Mutating a minibinder against a bacterial OmpA family protein

The site on this OmpA family protein posed a problem of mixed chemistry. A helix presented valines among charged side chains, while nearby strands and loops offered aromatic rings and polar backbone groups. A binder had to cover the nonpolar surface without leaving charges or hydrogen-bonding groups buried and unpaired.

Target sequence: MAGIAASGCASHKFVRDQVAVVDNHVTAVEGTARDALDRANAAHKLAEGKFLYQVVLSDDSVKFPTDRHALSPEAEQRLSELAERLKGENKNVYLEIQGHTDSTGTEAYNEQLGAARAEAVRLYLNKQGVPLNRMATISYGQTVPVAPNDTKEGRSQNRRVAIIVLS

Starting binder, a helical design of 65 residues: SERERRLAREFEEYLEEIRKGKEKGEEAYMRALLSLVIWMMANMTDEEYKRYKRELKRRLVEFAQ

Structure prediction before any mutation:
Amino acid sequence: MAGIAASGCASHKFVRDQVAVVDNHVTAVEGTARDALDRANAAHKLAEGKFLYQVVLSDDSVKFPTDRHALSPEAEQRLSELAERLKGENKNVYLEIQGHTDSTGTEAYNEQLGAARAEAVRLYLNKQGVPLNRMATISYGQTVPVAPNDTKEGRSQNRRVAIIVLS
Amino acid sequence: SERERRLAREFEEYLEEIRKGKEKGEEAYMRALLSLVIWMMANMTDEEYKRYKRELKRRLVEFAQ
């Protein structure tokens, strides 16, 4: 491979690098998607086996207190809006509620923190009328980042709860 | 067929959300990508999934250019 920074050479390296980035992104989401659908199917909670949409509560858009699982007022507002949306759609949905953290702290601690965050969301939605048996929680801890953990902005995006709405 | 046209239409709609998400930031991009892949797995045969996954990867590389 030529080491000269010509347009053609830069284009080849750039494209190879982008193919690798895209492959990594797709592979990462495939794991999460397959596991979510497998869990939902195994629980026999799906009538149609369809994905409807996803709602994400991230620290970047709603505040999660550091090292806490309590819901902020902004998170509660977003969850109340989701509950109203579900009621208006009048569908027998099933929710998978996924807890995620940044990479600060140990993996074991973050697994527990993610689980606590997901459960706080589940309990709040239950207070808003979503039946407990239509919701499952899972924690990914720090293992499924959506942004780099070496920046403040990336860590804020990784601190999140993702809600997969299925029917 | 009607099914094939529906799949193609919905695929393009999801793909547009990924493009919009890429402009907003990394979390929005990955959220939209996950949504598309979940929909593909839920709604496609294995053969269709393989075909659309190749097209998805091609389109995502194009977004980077």

Nothing was measured at the bench, and all structures and binding effects were computed predictions. Each step was made on the running best and compared with it.

Step 1, E27D+L60F, was predicted to bind far worse than the starting design. Binder Glu27, in helix 2, had touched target Val146 and Gln157 and hydrogen-bonded to the latter through its backbone. Binder Leu60, in helix 3, had rested on target Val22. The variant could not be placed reliably, and the effects of the shorter acid and the bulkier ring were inseparable.

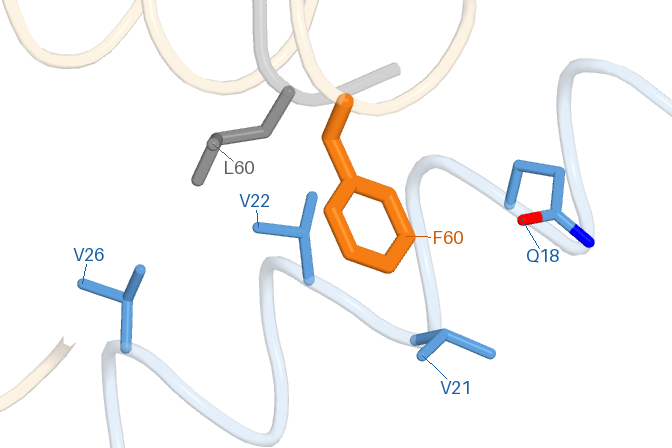
L60F near target Gln18, Val21, Val22 and Val26, with the old side chain gray, the new one orange and target residues blue. Each close-up shows one of several predicted models, with close polar atoms joined by dashes; a bond that most other predictions lack is treated as absent in the text.

Step 2 made N43R, which was computed to be unfavorable. Both asparagine and arginine at this helix 2 position only grazed target Lys50. Bringing a positive charge near that lysine may have carried a cost, though such a marginal contact was thin evidence.

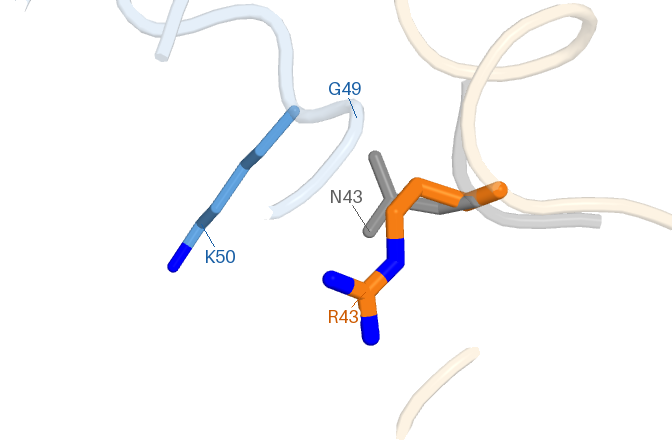
N43R beside target Gly49 and Lys50.

In step 3, Y29F was predicted to be neutral and was not kept. Either ring, projecting from helix 2, lay against target His25, which suggested that the tyrosine hydroxyl contributed little.

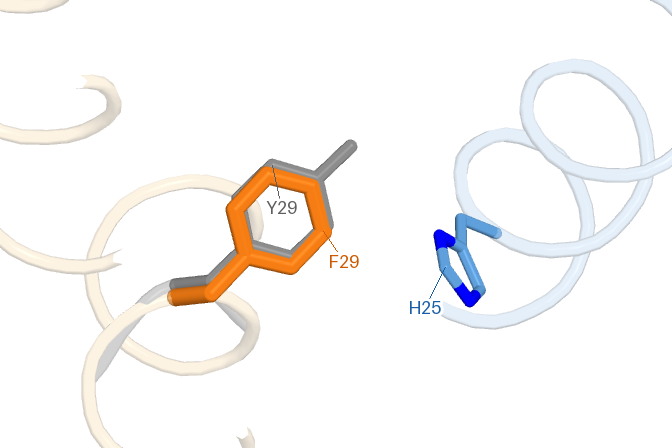
Y29F with target His25.

K57R, in step 4, was expected to hurt considerably. Binder Lys57 in helix 3 had lain across target Val22 and Val26 while forming a salt bridge with Asp23. Arginine kept the bridge but left both valines, and binder Lys53 also lost target Val26. The lysine's hydrocarbon stem apparently supplied a fit that charge alone could not replace.

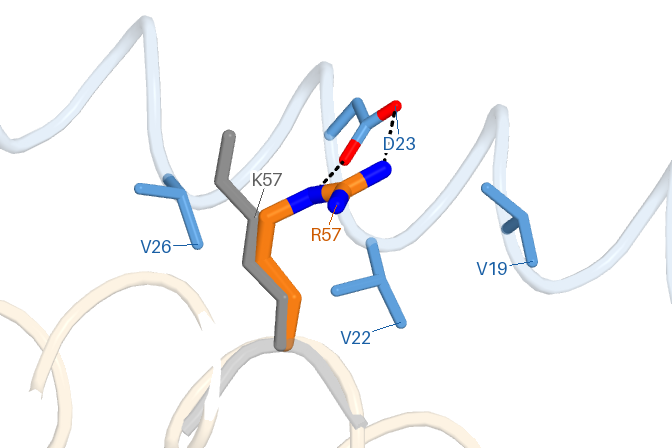
K57R among target Val19, Val22, Asp23 and Val26.

Step 5 combined E27R+K53Y and was predicted to be strongly deleterious. It reversed the charge beside target Val146 and Gln157 and removed the helix 3 lysine that touched target Val26 and paired with Glu30. Tyrosine could not supply that salt bridge, but no dependable complex emerged, and either mutation could have been responsible.

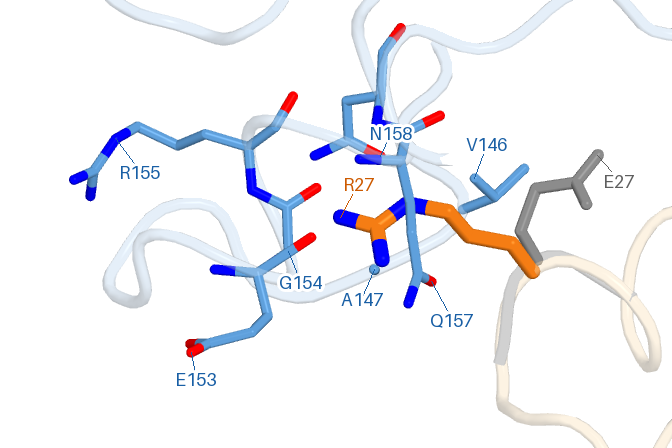
E27R overlaid on the earlier pose, near target Val146, Glu153, Arg155 and Gln157.

For step 6, S35A was computed to be highly unfavorable. Binder Ser35 in helix 2 had touched target Phe51 and hydrogen-bonded to Gln54, whereas alanine held no lasting contact. The binder shifted, its Glu26 leaving target Ala147 and its Glu27 and Met30 leaving target Val146. One hydroxyl thus seemed to help position the whole helix.

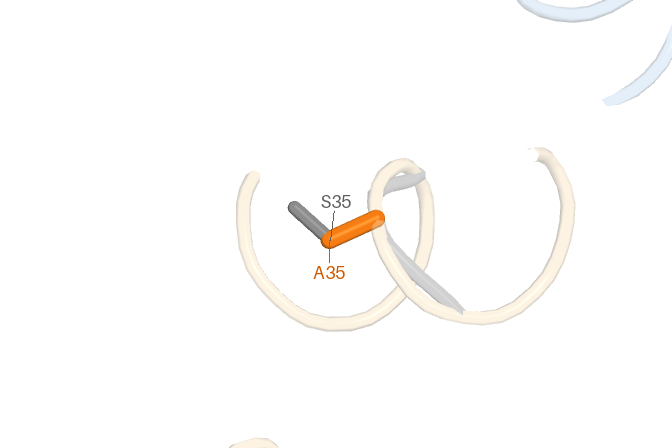
S35A with the old binder overlaid on the new pose and no target residue close enough to draw.

Step 7, M30A+L34I, was predicted to bind much worse. In helix 2, binder Met30 had spanned target His25 and Val146, and binder Leu34 had nestled against target Val29, Thr32 and Ala33. The variant's placement was uncertain. Alanine's short reach or isoleucine's branching near the backbone might each have spoiled the fit.

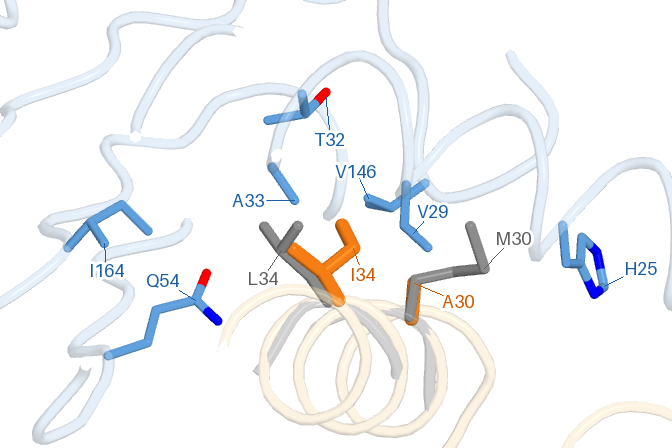
M30A+L34I on the earlier pose, with target His25, Val29, Thr32, Ala33 and Val146.

Step 8 introduced E27N+N43W, a pair expected to hurt badly. Binder Asn27 lost the glutamate's contacts with target Val146 and Gln157, and binder Trp43 lacked even the faint contact with target Lys50. The binder moved, breaking the hydrogen bond from its Arg31 backbone to target Gln54. The large new ring found no partner, although the loss could not be assigned to either mutation.

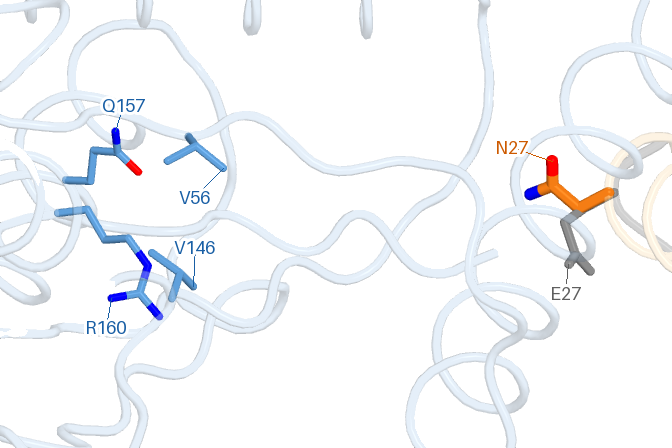
E27N with target Val56, Val146, Gln157 and Arg160.

In step 9, E26V+Y49F was computed to be very unfavorable. Binder Glu26 in helix 2 had leaned on target Ala147 and Pro148, and binder Tyr49 in helix 3 had hydrogen-bonded to target Glu30. Phenylalanine lacked the hydroxyl for that bond, a possible cause, but there was no trustworthy structure and the valine could also have contributed.

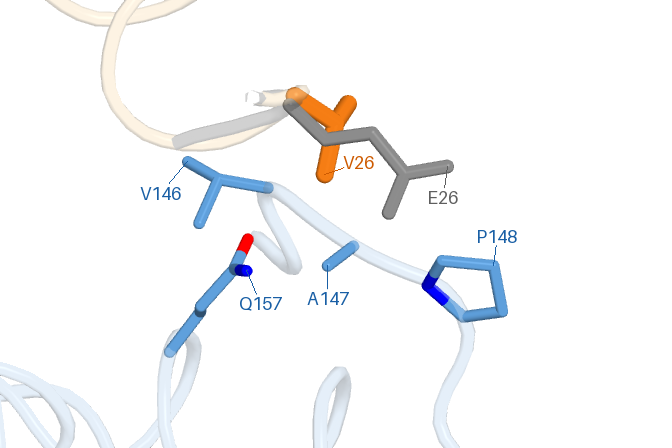
E26V on the earlier pose, beside target Val146, Ala147, Pro148 and Gln157.

Step 10, E26Q+L34G, was predicted to bind better and became the running best. Binder Gly34 gave up the leucine's packing and only brushed target Val29 and Gln54. The binder settled differently, with its residue 26 moving from target Ala147 and Pro148 to Gln157. Binder Glu27 left target Val146 and Gln157 for Leu57 and Ser58, hydrogen-bonding to the Ser58 backbone. Removing bulk may have let helix 2 reach better polar partners, but neither mutation was tested alone.

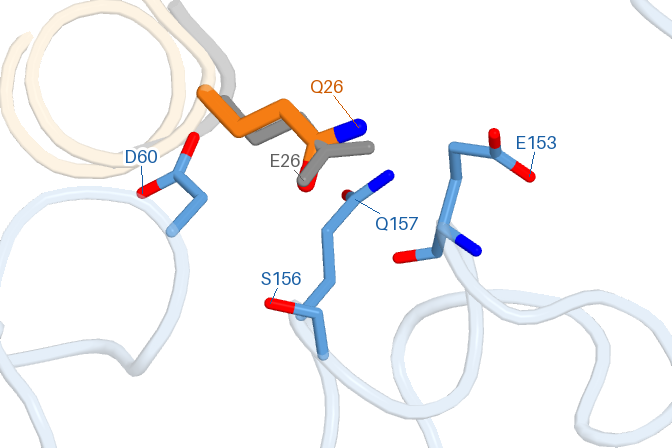
E26Q with the old binder on the new pose, near target Asp60, Glu153, Ser156 and Gln157.

On that background, step 11 made E27K+M30S, which was predicted to be severely deleterious. Binder Glu27, though near the like charge of target Asp60, had hydrogen-bonded to target Ser61 and formed a salt bridge with Arg78. Binder Met30 had covered target His25, Val56 and Gln157. No convincing complex remained, plausibly because lysine repelled the arginine, serine left a gap, or both.

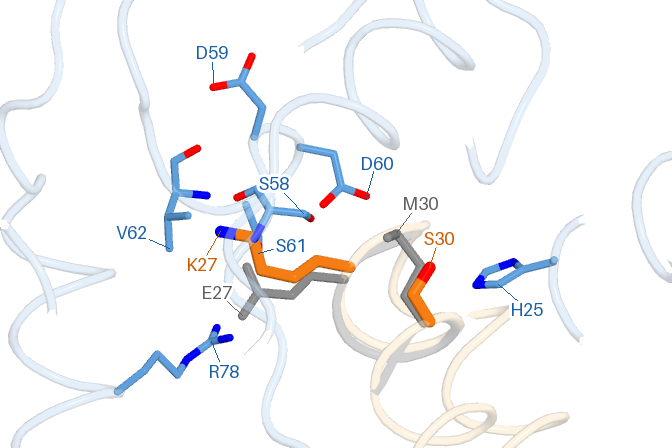
E27K+M30S on the earlier pose, with target His25, Ser58, Asp60, Ser61 and Arg78.

M30Q alone, in step 12, was expected to hurt greatly. Glutamine was close to methionine in length, yet the binder no longer had a well-defined position. The space between target His25, Val56 and Gln157 appeared to need a nonpolar group, since an amide would pay to shed its water there.

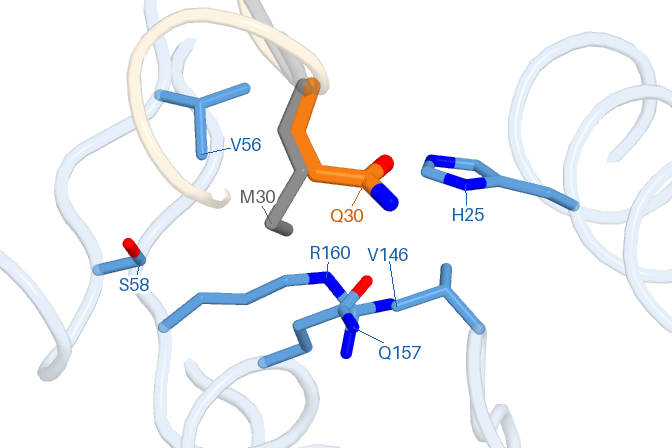
M30Q on the earlier pose, among target His25, Val56, Val146 and Gln157.

Step 13, E27N+G34L, was predicted to bind far worse. The restored binder Leu34 regained target Val29, Thr32 and Ala33, but binder Asn27 kept none of the glutamate's partners. As the pose changed, binder Gln26 and Met30 both lost target Gln157. The recovered hydrophobic packing seemed insufficient to offset these losses, whichever mutation caused them.

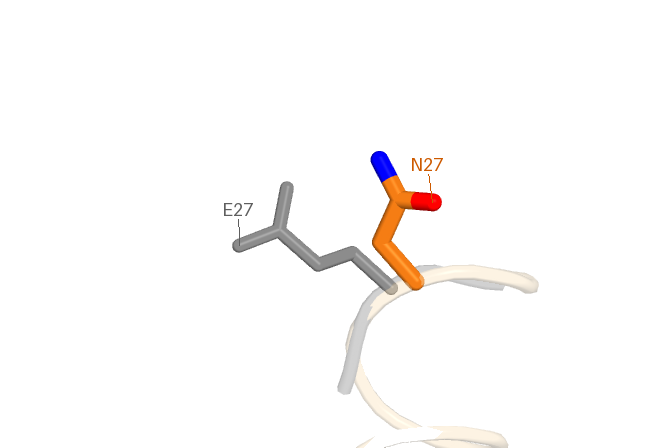
E27N with the old binder on the new pose and no target residue within drawing range.

In step 14, L56Q+Q65F was computed to be strongly unfavorable. Binder Leu56 in helix 3 had only skimmed target Val26, and the binder's terminal Gln65 had scarcely reached target Ala10 and Val15. These slight contacts did not explain why the variant could not be placed with confidence.

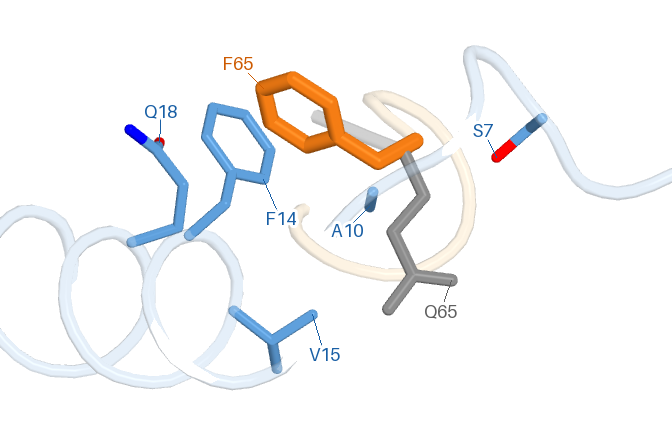
Q65F on the earlier pose, near target Ala10, Phe14, Val15 and Gln18.

Step 15 tested L33F, which was predicted to be highly deleterious. Binder Leu33 in helix 2 had sat against target His25, and phenylalanine left the binding arrangement unresolved. Both were hydrophobic, so the ring's size or shape was the likelier problem.

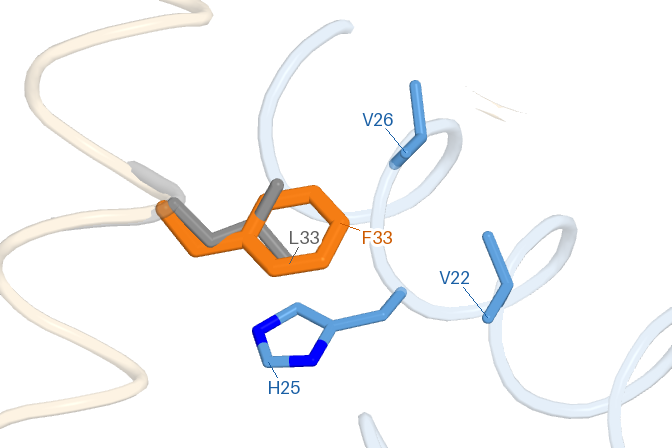
L33F on the earlier pose, beside target Val22, His25 and Val26.

With Q26P+I38V in step 16, the design was predicted to bind much worse. Binder Pro26 still touched target Gln157, and binder Met30 gained target Val146. Farther along helix 2, binder Val38 kept target Phe51 but lost the isoleucine's contact with Tyr53. The shorter side chain may have underfilled this aromatic patch, or proline's rigidity and missing side-chain amide may have mattered.

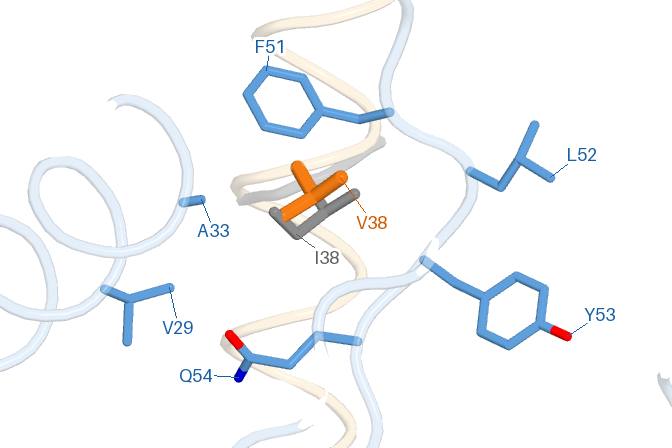
I38V with target Val29, Ala33, Phe51, Tyr53 and Gln54.

Step 17, G25D, was expected to hurt substantially. Neither residue at this binder loop position made a persistent target contact, yet the pose moved. Binder Ile38 gained target Ala33 and Leu37, while binder Gln26 lost target Gln157 and binder Glu27 lost target Leu57 and its bond to the Ser58 backbone. The effect was presumably indirect, with glycine perhaps allowing a turn that positioned its neighbors.

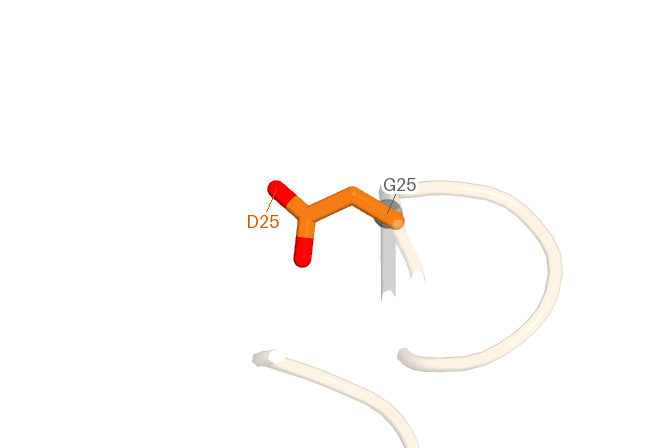
G25D with the old binder on the new pose and no target residue near enough to show.

Step 18 made R31T, which was predicted to be beneficial and was kept. Binder Arg31 in helix 2 had stood close to the like charge of target Arg78. Threonine removed that pairing and hydrogen-bonded to the backbone of target Val56, while binder Ile38 gained target Ala33 and Gln54. Relief of repulsion and a short polar link to the strand probably both contributed.

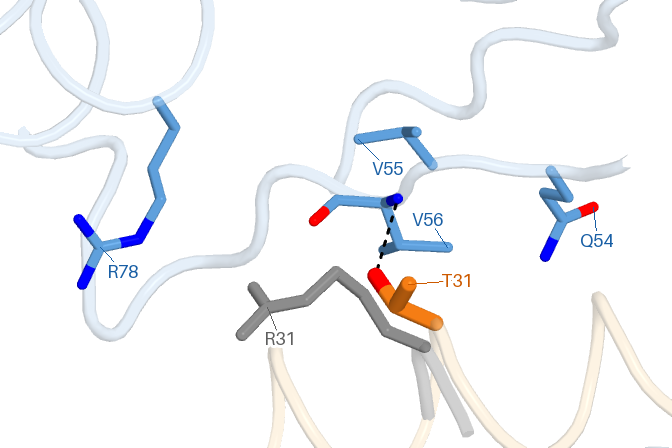
R31T beside target Gln54, Val55, Val56 and Arg78.

The best design overall carried E26Q+R31T+L34G and was predicted to bind far better than the start, with a confidently modelled interface.

Final sequence: SERERRLAREFEEYLEEIRKGKEKGQEAYMTALGSLVIWMMANMTDEEYKRYKRELKRRLVEFAQ

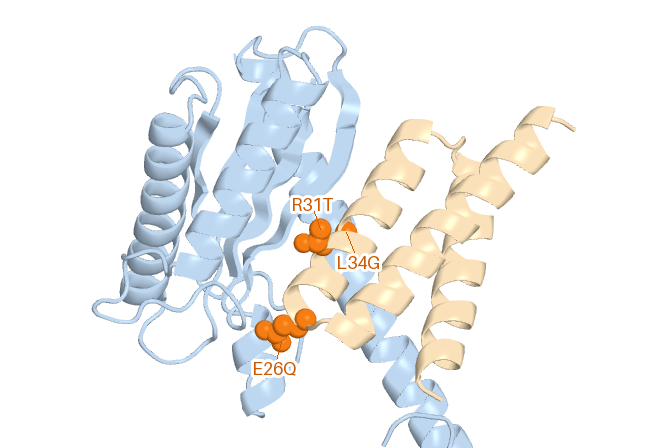
The final complex, with the target pale blue, the binder pale orange and side chains that differ from the start as orange spheres.

The predictions favored a binder whose helix 2 met the target's strand and loop with well-placed polar groups. Binder Thr31 and Ser35 bonded to the backbone of target Val56 and Gln54, respectively, and binder Gln26 to target Asp60 and Ser156. An acid at binder position 27 engaged target Ser58, Ser61 and Arg78, although it was never mutated alone. Glycine at binder position 34 was favored in combination with Gln26.

Nonpolar positions appeared to need particular shapes: binder Met30 against target His25 and Val56, binder Leu33 against target His25, and probably binder Ile38 against target Phe51 and Tyr53. In helix 3, the favored design paired Lys53 and Lys57 with target Glu30 and Asp23, their stems covering valines. Binder Tyr49 also bonded to target Glu30, and binder Leu60 and Val61 covered target Val22 and Val19.

On the binder, the predictions argued against arginine at 31, 43 or 57, a polar replacement at 30, phenylalanine at 33, loss of the hydroxyl at 35, and aspartate in place of the loop glycine at 25.